# Substitutions in a nanobody against a Pontimonas N-acyltransferase

The target is an N-acyltransferase from Pontimonas, possibly a single domain of it: MNLRWENKALEQCTPGEVLAFSKLRTDVFFLEQHITEEEIDRFDFDPQTRHIWCVEDDRVIGYVRVVHNDEPATEDLGVTTSIGRLVVDAHYRGAGIARGLMTRAIDHVDPSPVVLHAQTYIQDFYASLGFEPFGDVFDEAGIDHVRMIRPARQTPQ

The starting nanobody, numbered sequentially along its chain: QVQLQESGGGLVQAGGSLRLSCAASGRTSSIRIAGWFRQAPGKEREFVAAVFGSGGSTYNADSVKGRFTISRDNAKNTVSLQMNSLKPEDTAVYYCAAFGPAITATEPGEYWGQGTQVTVSS

Structure prediction before any mutation:
Amino acid sequence: MNLRWENKALEQCTPGEVLAFSKLRTDVFFLEQHITEEEIDRFDFDPQTRHIWCVEDDRVIGYVRVVHNDEPATEDLGVTTSIGRLVVDAHYRGAGIARGLMTRAIDHVDPSPVVLHAQTYIQDFYASLGFEPFGDVFDEAGIDHVRMIRPARQTPQ
Amino acid sequence: QVQLQESGGGLVQAGGSLRLSCAASGRTSSIRIAGWFRQAPGKEREFVAAVFGSGGSTYNADSVKGRFTISRDNAKNTVSLQMNSLKPEDTAVYYCAAFGPAITATEPGEYWGQGTQVTVSS
């Protein structure tokens, strides 16, 4: 595979790029997973949001975003940075695309802590990237989730 | 279940220091994250600091960065918050909290203490 990776704020994206990664998101979350909750939300319009995606043969095959929320929920331990909307085209799953997206998101946020809401069945994937689960299991879009956090990197004293 | 008991609150002058302690008892082996939160009158509870895993990684809210230090003693099942250079804005009830994954659908993934008052006078 000949993969190209992108990391852009909204203002750096072309309209075609925005449509392409949004189509992937809605194809998977709405059509495949049958989620009925808001997919395109206020954070997609936020200038601080980083849109990270993977292209193969001019086609977006994976996407993740990094969000900065100045008013984080207490349940997220006051962490202002989160990763969400991780999605990979069904034909490219198991090829390391999700890991490539996540490592680029993590590289963008390090050394700061970052949170995510994981579907409970995929916790081991995030754990392999240094995330730890915490708090109660909760329902989001009809699917069980757990909060996970990757702590700040500390420099030895 | 896990029980948390805070101690060390009190009255202190601005610029002073105070050390809060939180003792955990019960089924503490499931705790992955421990931390401190605070709530001033008329405000929502806010995050102060947390310590993660057995490795001791920490995270502080921006408002206390450089002034507060969280630490954990795994042998004593205690979590402490050293508060230096205290300001009147730090006046609040401070709550100890502990977090782990929910083990079963009927067990909580988070536990809270009753709180301890910290008052910083001008």

Every structure and binding outcome here is predicted, and nothing has been measured.

## Phe52Trp + Gly56Lys + Ser57Thr + Phe99Leu

Carrying these substitutions, the binder is predicted to bind more weakly than the starting design. Originally, CDR2's Phe52 rests on target Ile149 and Pro151, Ser57 touches Pro151, and Gly56 has no steady partner. In CDR3, Phe99 lies against target Leu77 and Phe134. The variant has no reliable pose, and no single substitution can be blamed.

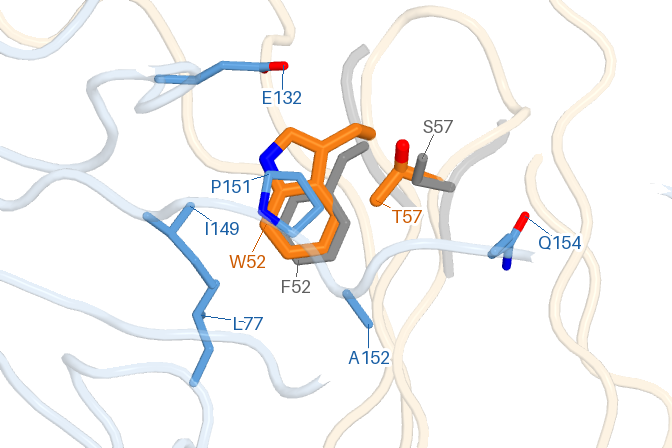
Phe52Trp and Ser57Thr overlaid on the earlier pose near target Ile149 and Pro151, with old side chains gray, new ones orange and target residues blue. Here and below, any dashes link polar atoms that lie close in one sampled model; the text follows the consensus of the predictions, so the two can differ.

## Phe52Lys + Phe99Gln + Gly100Arg + Glu110Asp

The predicted effect of this set is detrimental, and the binder's placement becomes uncertain. Both phenylalanines give way to polar side chains, plausibly a poor match for their hydrophobic partners. In CDR3, arginine replaces a glycine that grazed target Phe134 and Gly135, while Asp110 retains the negative charge that sat near target Asp136. Their effects cannot be separated.

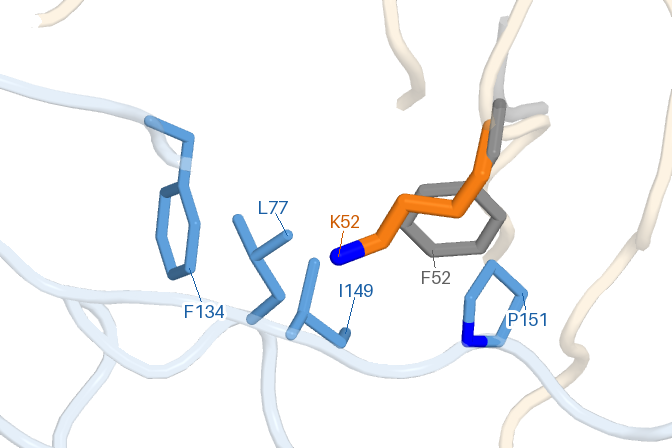
Phe52Lys overlaid on the earlier pose, near target Ile149 and Pro151.

## Ser57Arg

For Ser57Arg alone, the prediction is reduced binding. Serine sat against target Pro151, whereas arginine yields no dependable pose. A long, charged side chain may be hard to accommodate beside that ring.

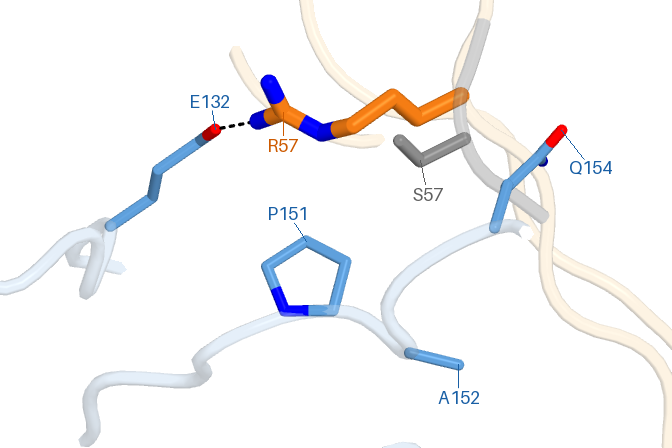
Ser57Arg near target Glu132 and Pro151.

## Ser57Ile

With Ser57Ile, modelled binding roughly matches the starting design's. Isoleucine meets target Pro151 just as serine did, so extra hydrophobic surface seems to buy little. The starting sequence remains the working design.

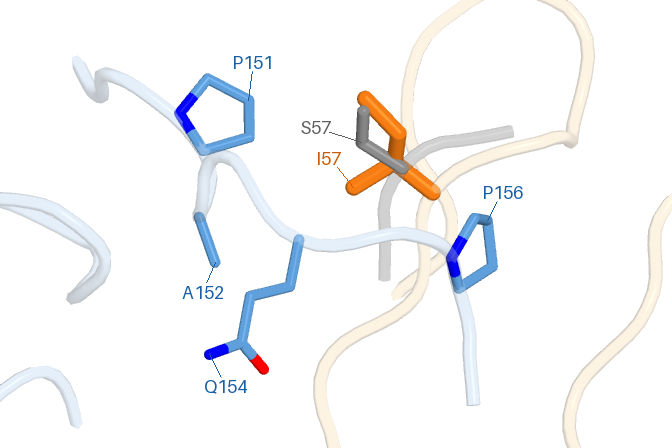
Ser57Ile beside target Pro151.

## Tyr59Arg

The computed effect of Tyr59Arg is unfavorable. This CDR2 tyrosine hydrogen-bonds to the backbone of target Gly78 and leans on Val79 and Pro113. Arginine leaves the pose unresolved, perhaps because its charge suits those nonpolar neighbors poorly.

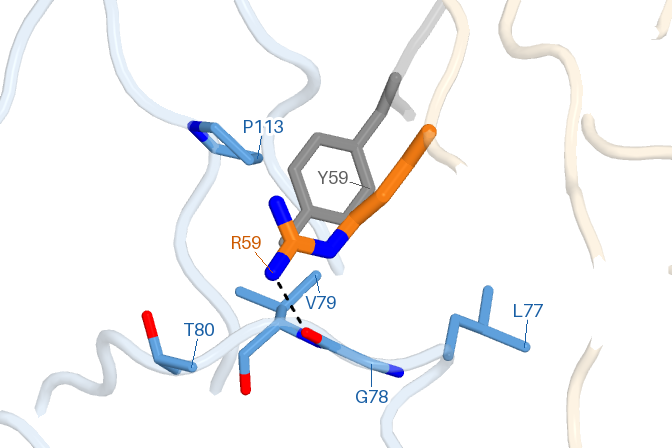
Tyr59Arg near target Gly78, Val79 and Pro113.

## Pro101Gln

Next is Pro101Gln in CDR3, predicted to enhance binding. Glutamine preserves proline's contact with target Pro133 and adds a hydrogen bond to Gln123, which proline cannot offer and which may explain the gain. This variant becomes the working design.

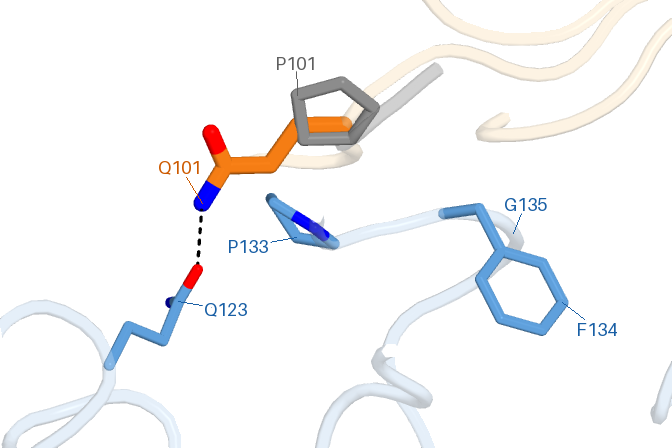
Pro101Gln with target Gln123 and Pro133.

## Phe99Thr

Carrying Phe99Thr, the binder is expected to bind far more weakly than the working design. The ring spanned target Leu77 and Phe134, and a small, polar threonine probably cannot fill that space. No trustworthy pose emerges.

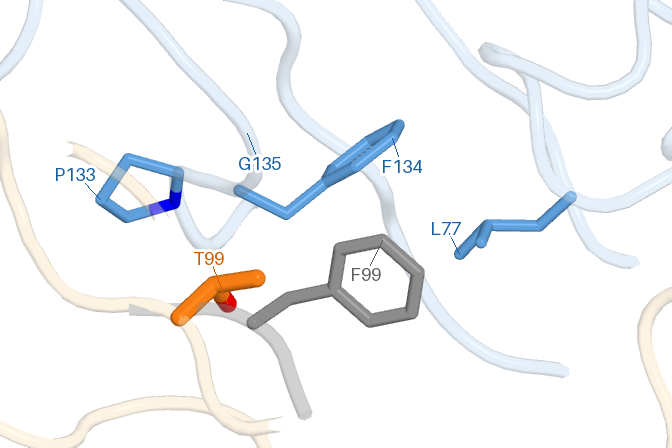
Phe99Thr near target Leu77 and Phe134.

## Phe99Val

The modelled effect of Phe99Val is strongly detrimental, again without a settled pose. Valine resembles threonine in shape but is nonpolar, so hydrophobicity alone appears insufficient against target Leu77 and Phe134.

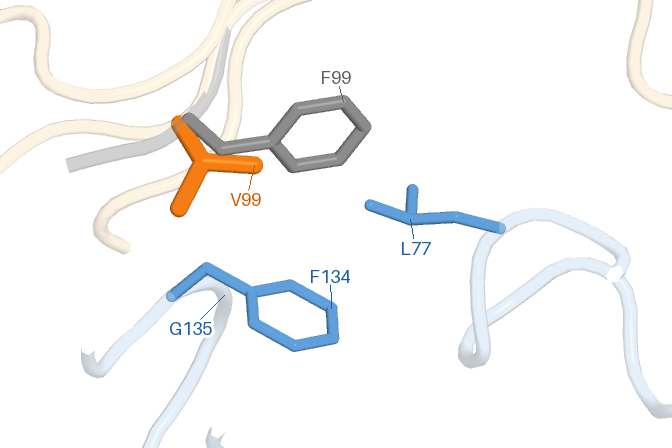
Phe99Val overlaid on the earlier pose, near target Leu77 and Phe134.

## Ile33Val

For Ile33Val in CDR1, the prediction is weaker binding. In the working design, Ile33 shares target Leu77 and Phe134 with Phe99. Trimming a methyl group leaves the pose in doubt, suggesting that this patch needs close filling.

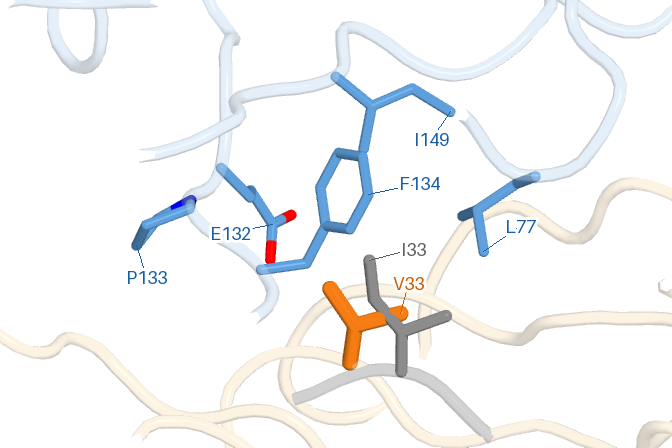
Ile33Val near target Leu77 and Phe134.

## Ala105Arg

With Ala105Arg in CDR3, the computed interaction is stronger than the working design's. Alanine only brushed target Val137. Arginine lies along Val137 and Asp139 and forms salt bridges with Asp139 and Asp144, so both its length and its charge seem useful. The substitution is carried forward.

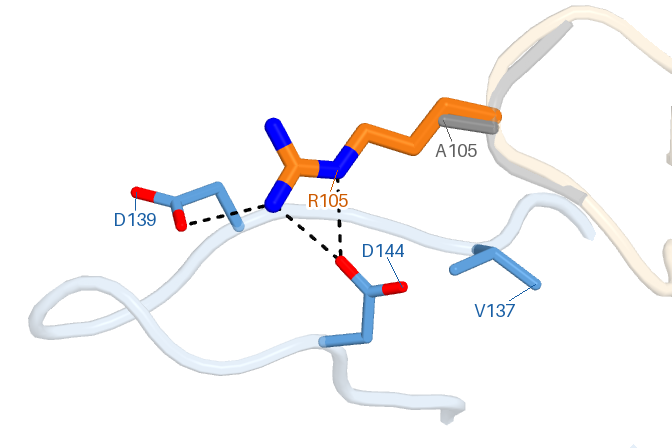
Ala105Arg with target Val137, Asp139 and Asp144.

## Glu110Thr

The predicted effect of Glu110Thr is favorable. Glutamate held a negative charge near target Asp136, whereas neutral threonine hydrogen-bonds to that aspartate through its backbone. Relief of repulsion probably contributes, and Thr110 joins the working design.

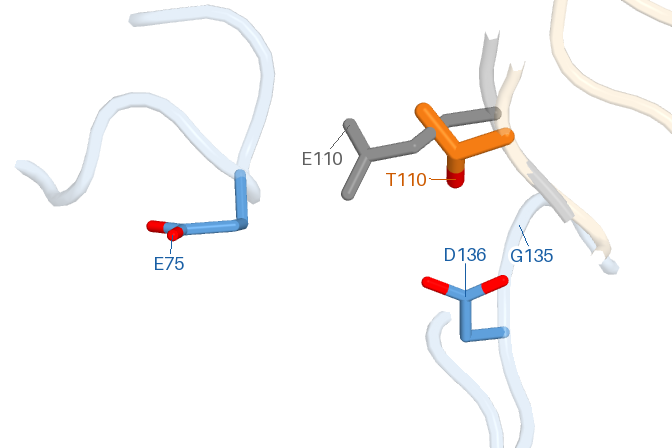
Glu110Thr beside target Asp136.

## Arg105Glu

Reversing a charge with Arg105Glu is predicted to reduce binding sharply. The salt bridges to target Asp139 and Asp144 vanish, and glutamate faces Asp144 with like charge. Binder Ala102 also loses its backbone hydrogen bond to target Gly135 and its contact with Asp136, suggesting that the disturbance spreads along CDR3. Arginine stays.

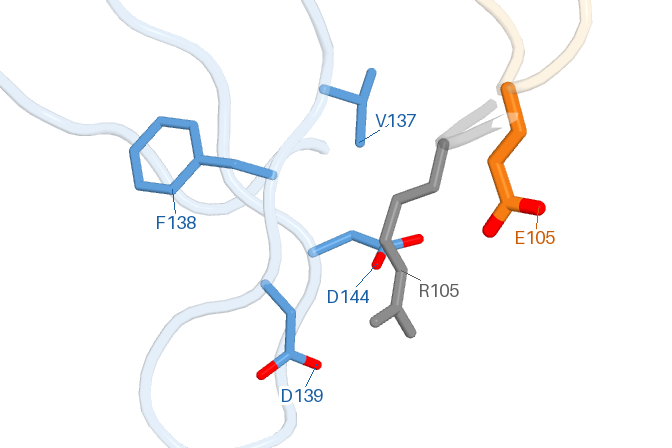
Arg105Glu near target Asp139 and Asp144.

## Gly100Thr

Carrying Gly100Thr, the binder is modelled to bind more tightly than the working design. Both residues make the same backbone-to-backbone hydrogen bond with target Gly135, so the contacts do not explain the gain. Threonine might stiffen the loop, though that is conjecture. It is kept.

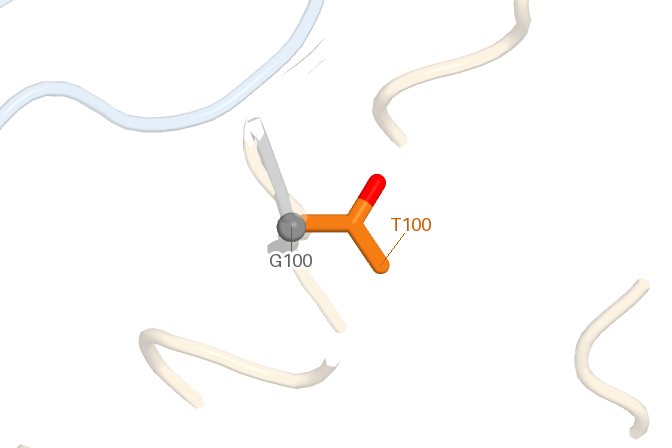
Close-up of Gly100Thr, with no target residue near enough to be drawn.

## Ser57Ile in the Thr100 background

The computed effect of Ser57Ile is essentially neutral here too. Serine now only skims target Pro151, and isoleucine makes fuller contact without an evident benefit. The working design keeps serine.

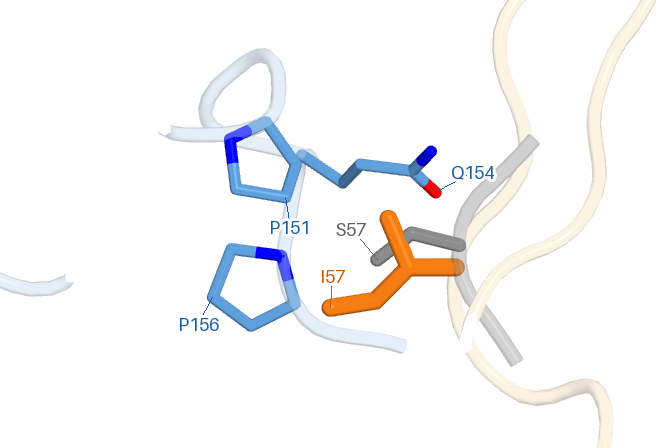
Ser57Ile beside target Pro151 and Gln154.

## Phe99Val in the Thr100 background

Revisiting Phe99Val gives a prediction of much weaker binding. Valine still touches target Leu77 and Phe134 but misses Gly135, which phenylalanine now reaches. Binder Thr110 loses its backbone and side-chain hydrogen bonds to target Asp136, and a new contact between binder Tyr59 and target Gly78 does not compensate.

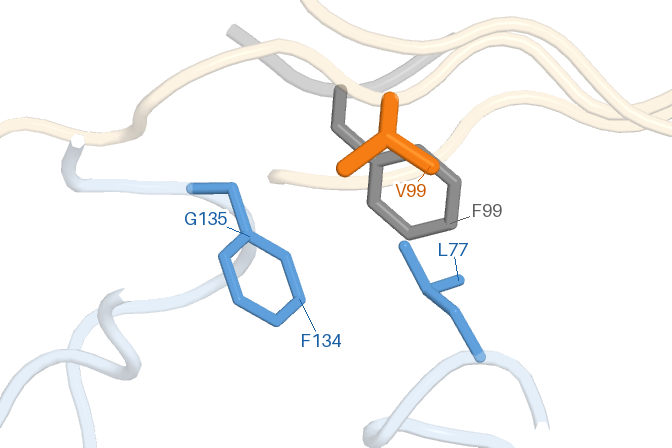
Phe99Val with target Leu77, Phe134 and Gly135.

## Phe99Met

With Phe99Met, the predicted interaction is far weaker than the working design's. Methionine also reaches target Leu77 and Phe134 but not Gly135, and Thr110 loses its side-chain hydrogen bond to target Asp136. Since even a long hydrophobic chain falls short, the broad, rigid ring seems to matter, perhaps by positioning CDR3.

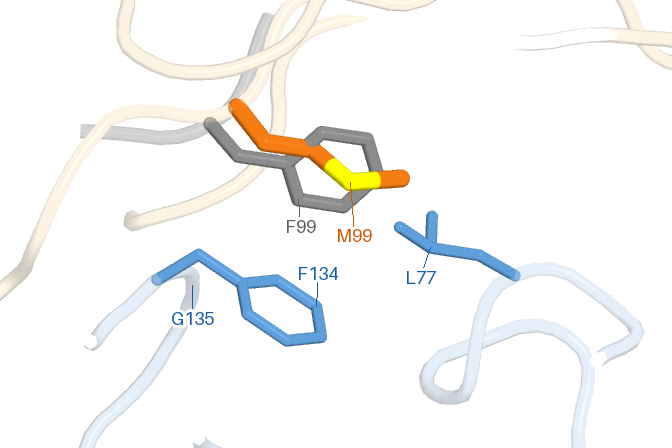
Phe99Met with target Leu77, Phe134 and Gly135.

## Phe52Leu + Tyr59Met + Gln101Ala + Ile103Arg

The modelled effect of this combination is favorable, and it is adopted. Leu52 keeps target Pro151 but lets go of Ile149. Met59 gives up tyrosine's hydrogen bond to Gly78 and its contact with Pro113, and instead nestles against Leu77, Val79 and Ile149.

Ala101 rests on target Pro133 as glutamine did, the hydrogen bond to Gln123 being already absent from the working design. In CDR3, Arg103 hardly reaches target Val137, like the isoleucine before it. Hydrophobic repacking around CDR2 is a plausible explanation, but no substitution can be credited individually.

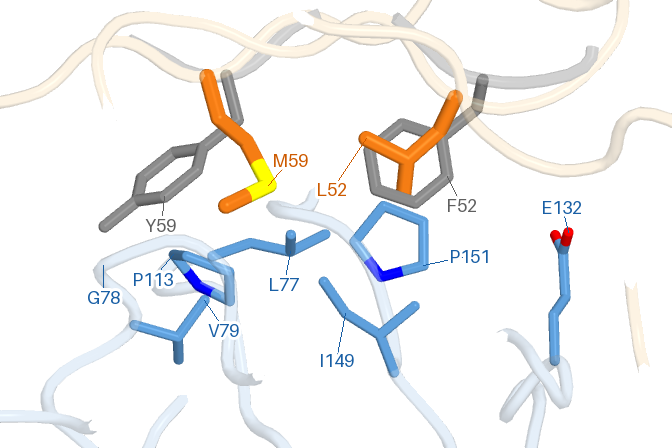
Tyr59Met and Phe52Leu with target Leu77, Val79, Ile149 and Pro151.

## The resulting design

This last variant is the best overall, with a confidently modelled interface and far stronger predicted binding than the starting design. Relative to the start, it carries Phe52Leu + Tyr59Met + Gly100Thr + Pro101Ala + Ile103Arg + Ala105Arg + Glu110Thr.

Its sequence is: QVQLQESGGGLVQAGGSLRLSCAASGRTSSIRIAGWFRQAPGKEREFVAAVLGSGGSTMNADSVKGRFTISRDNAKNTVSLQMNSLKPEDTAVYYCAAFTAARTRTEPGTYWGQGTQVTVSS

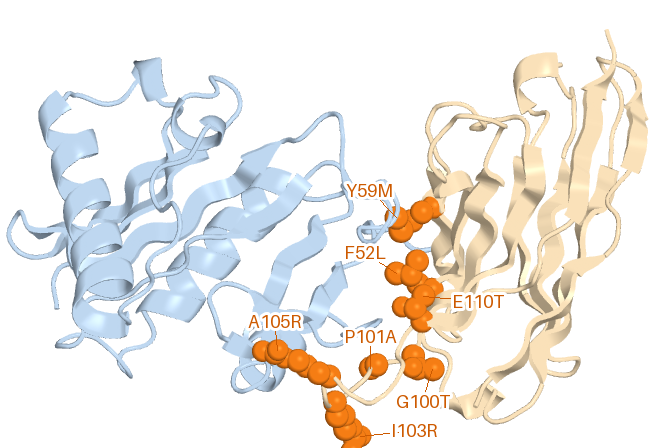
The whole final complex, with the target pale blue, the binder pale orange and side chains that differ from the start as orange spheres.

## What this target wants from a binder

The predictions favor a well-filled hydrophobic center, with binder Phe99 and Ile33 against target Leu77 and Phe134. Framework Phe37 and Phe47 cover the adjoining target loop at Thr74, Leu77 and Gly78, though neither was varied. In CDR2, Leu52 and Met59 provide nonpolar contact with target Val79, Ile149 and Pro151, but their support comes only from a combined variant.

Along CDR3, the models favor backbone hydrogen bonds from Thr100 and Ala102 to target Gly135, and from Gly109 and Thr110 to Asp136. This acidic side of the target suits a long, positive side chain at binder position 105, reaching Asp139 and Asp144, and a neutral, polar one at 110. Position 101 accepts glutamine or, in combination, alanine against target Pro133, while serine and isoleucine serve about equally at 57.

The predictions argue against replacing Phe99 with smaller or flexible side chains, shortening Ile33, putting arginine at 57 or 59, and placing negative charge at 105 or 110.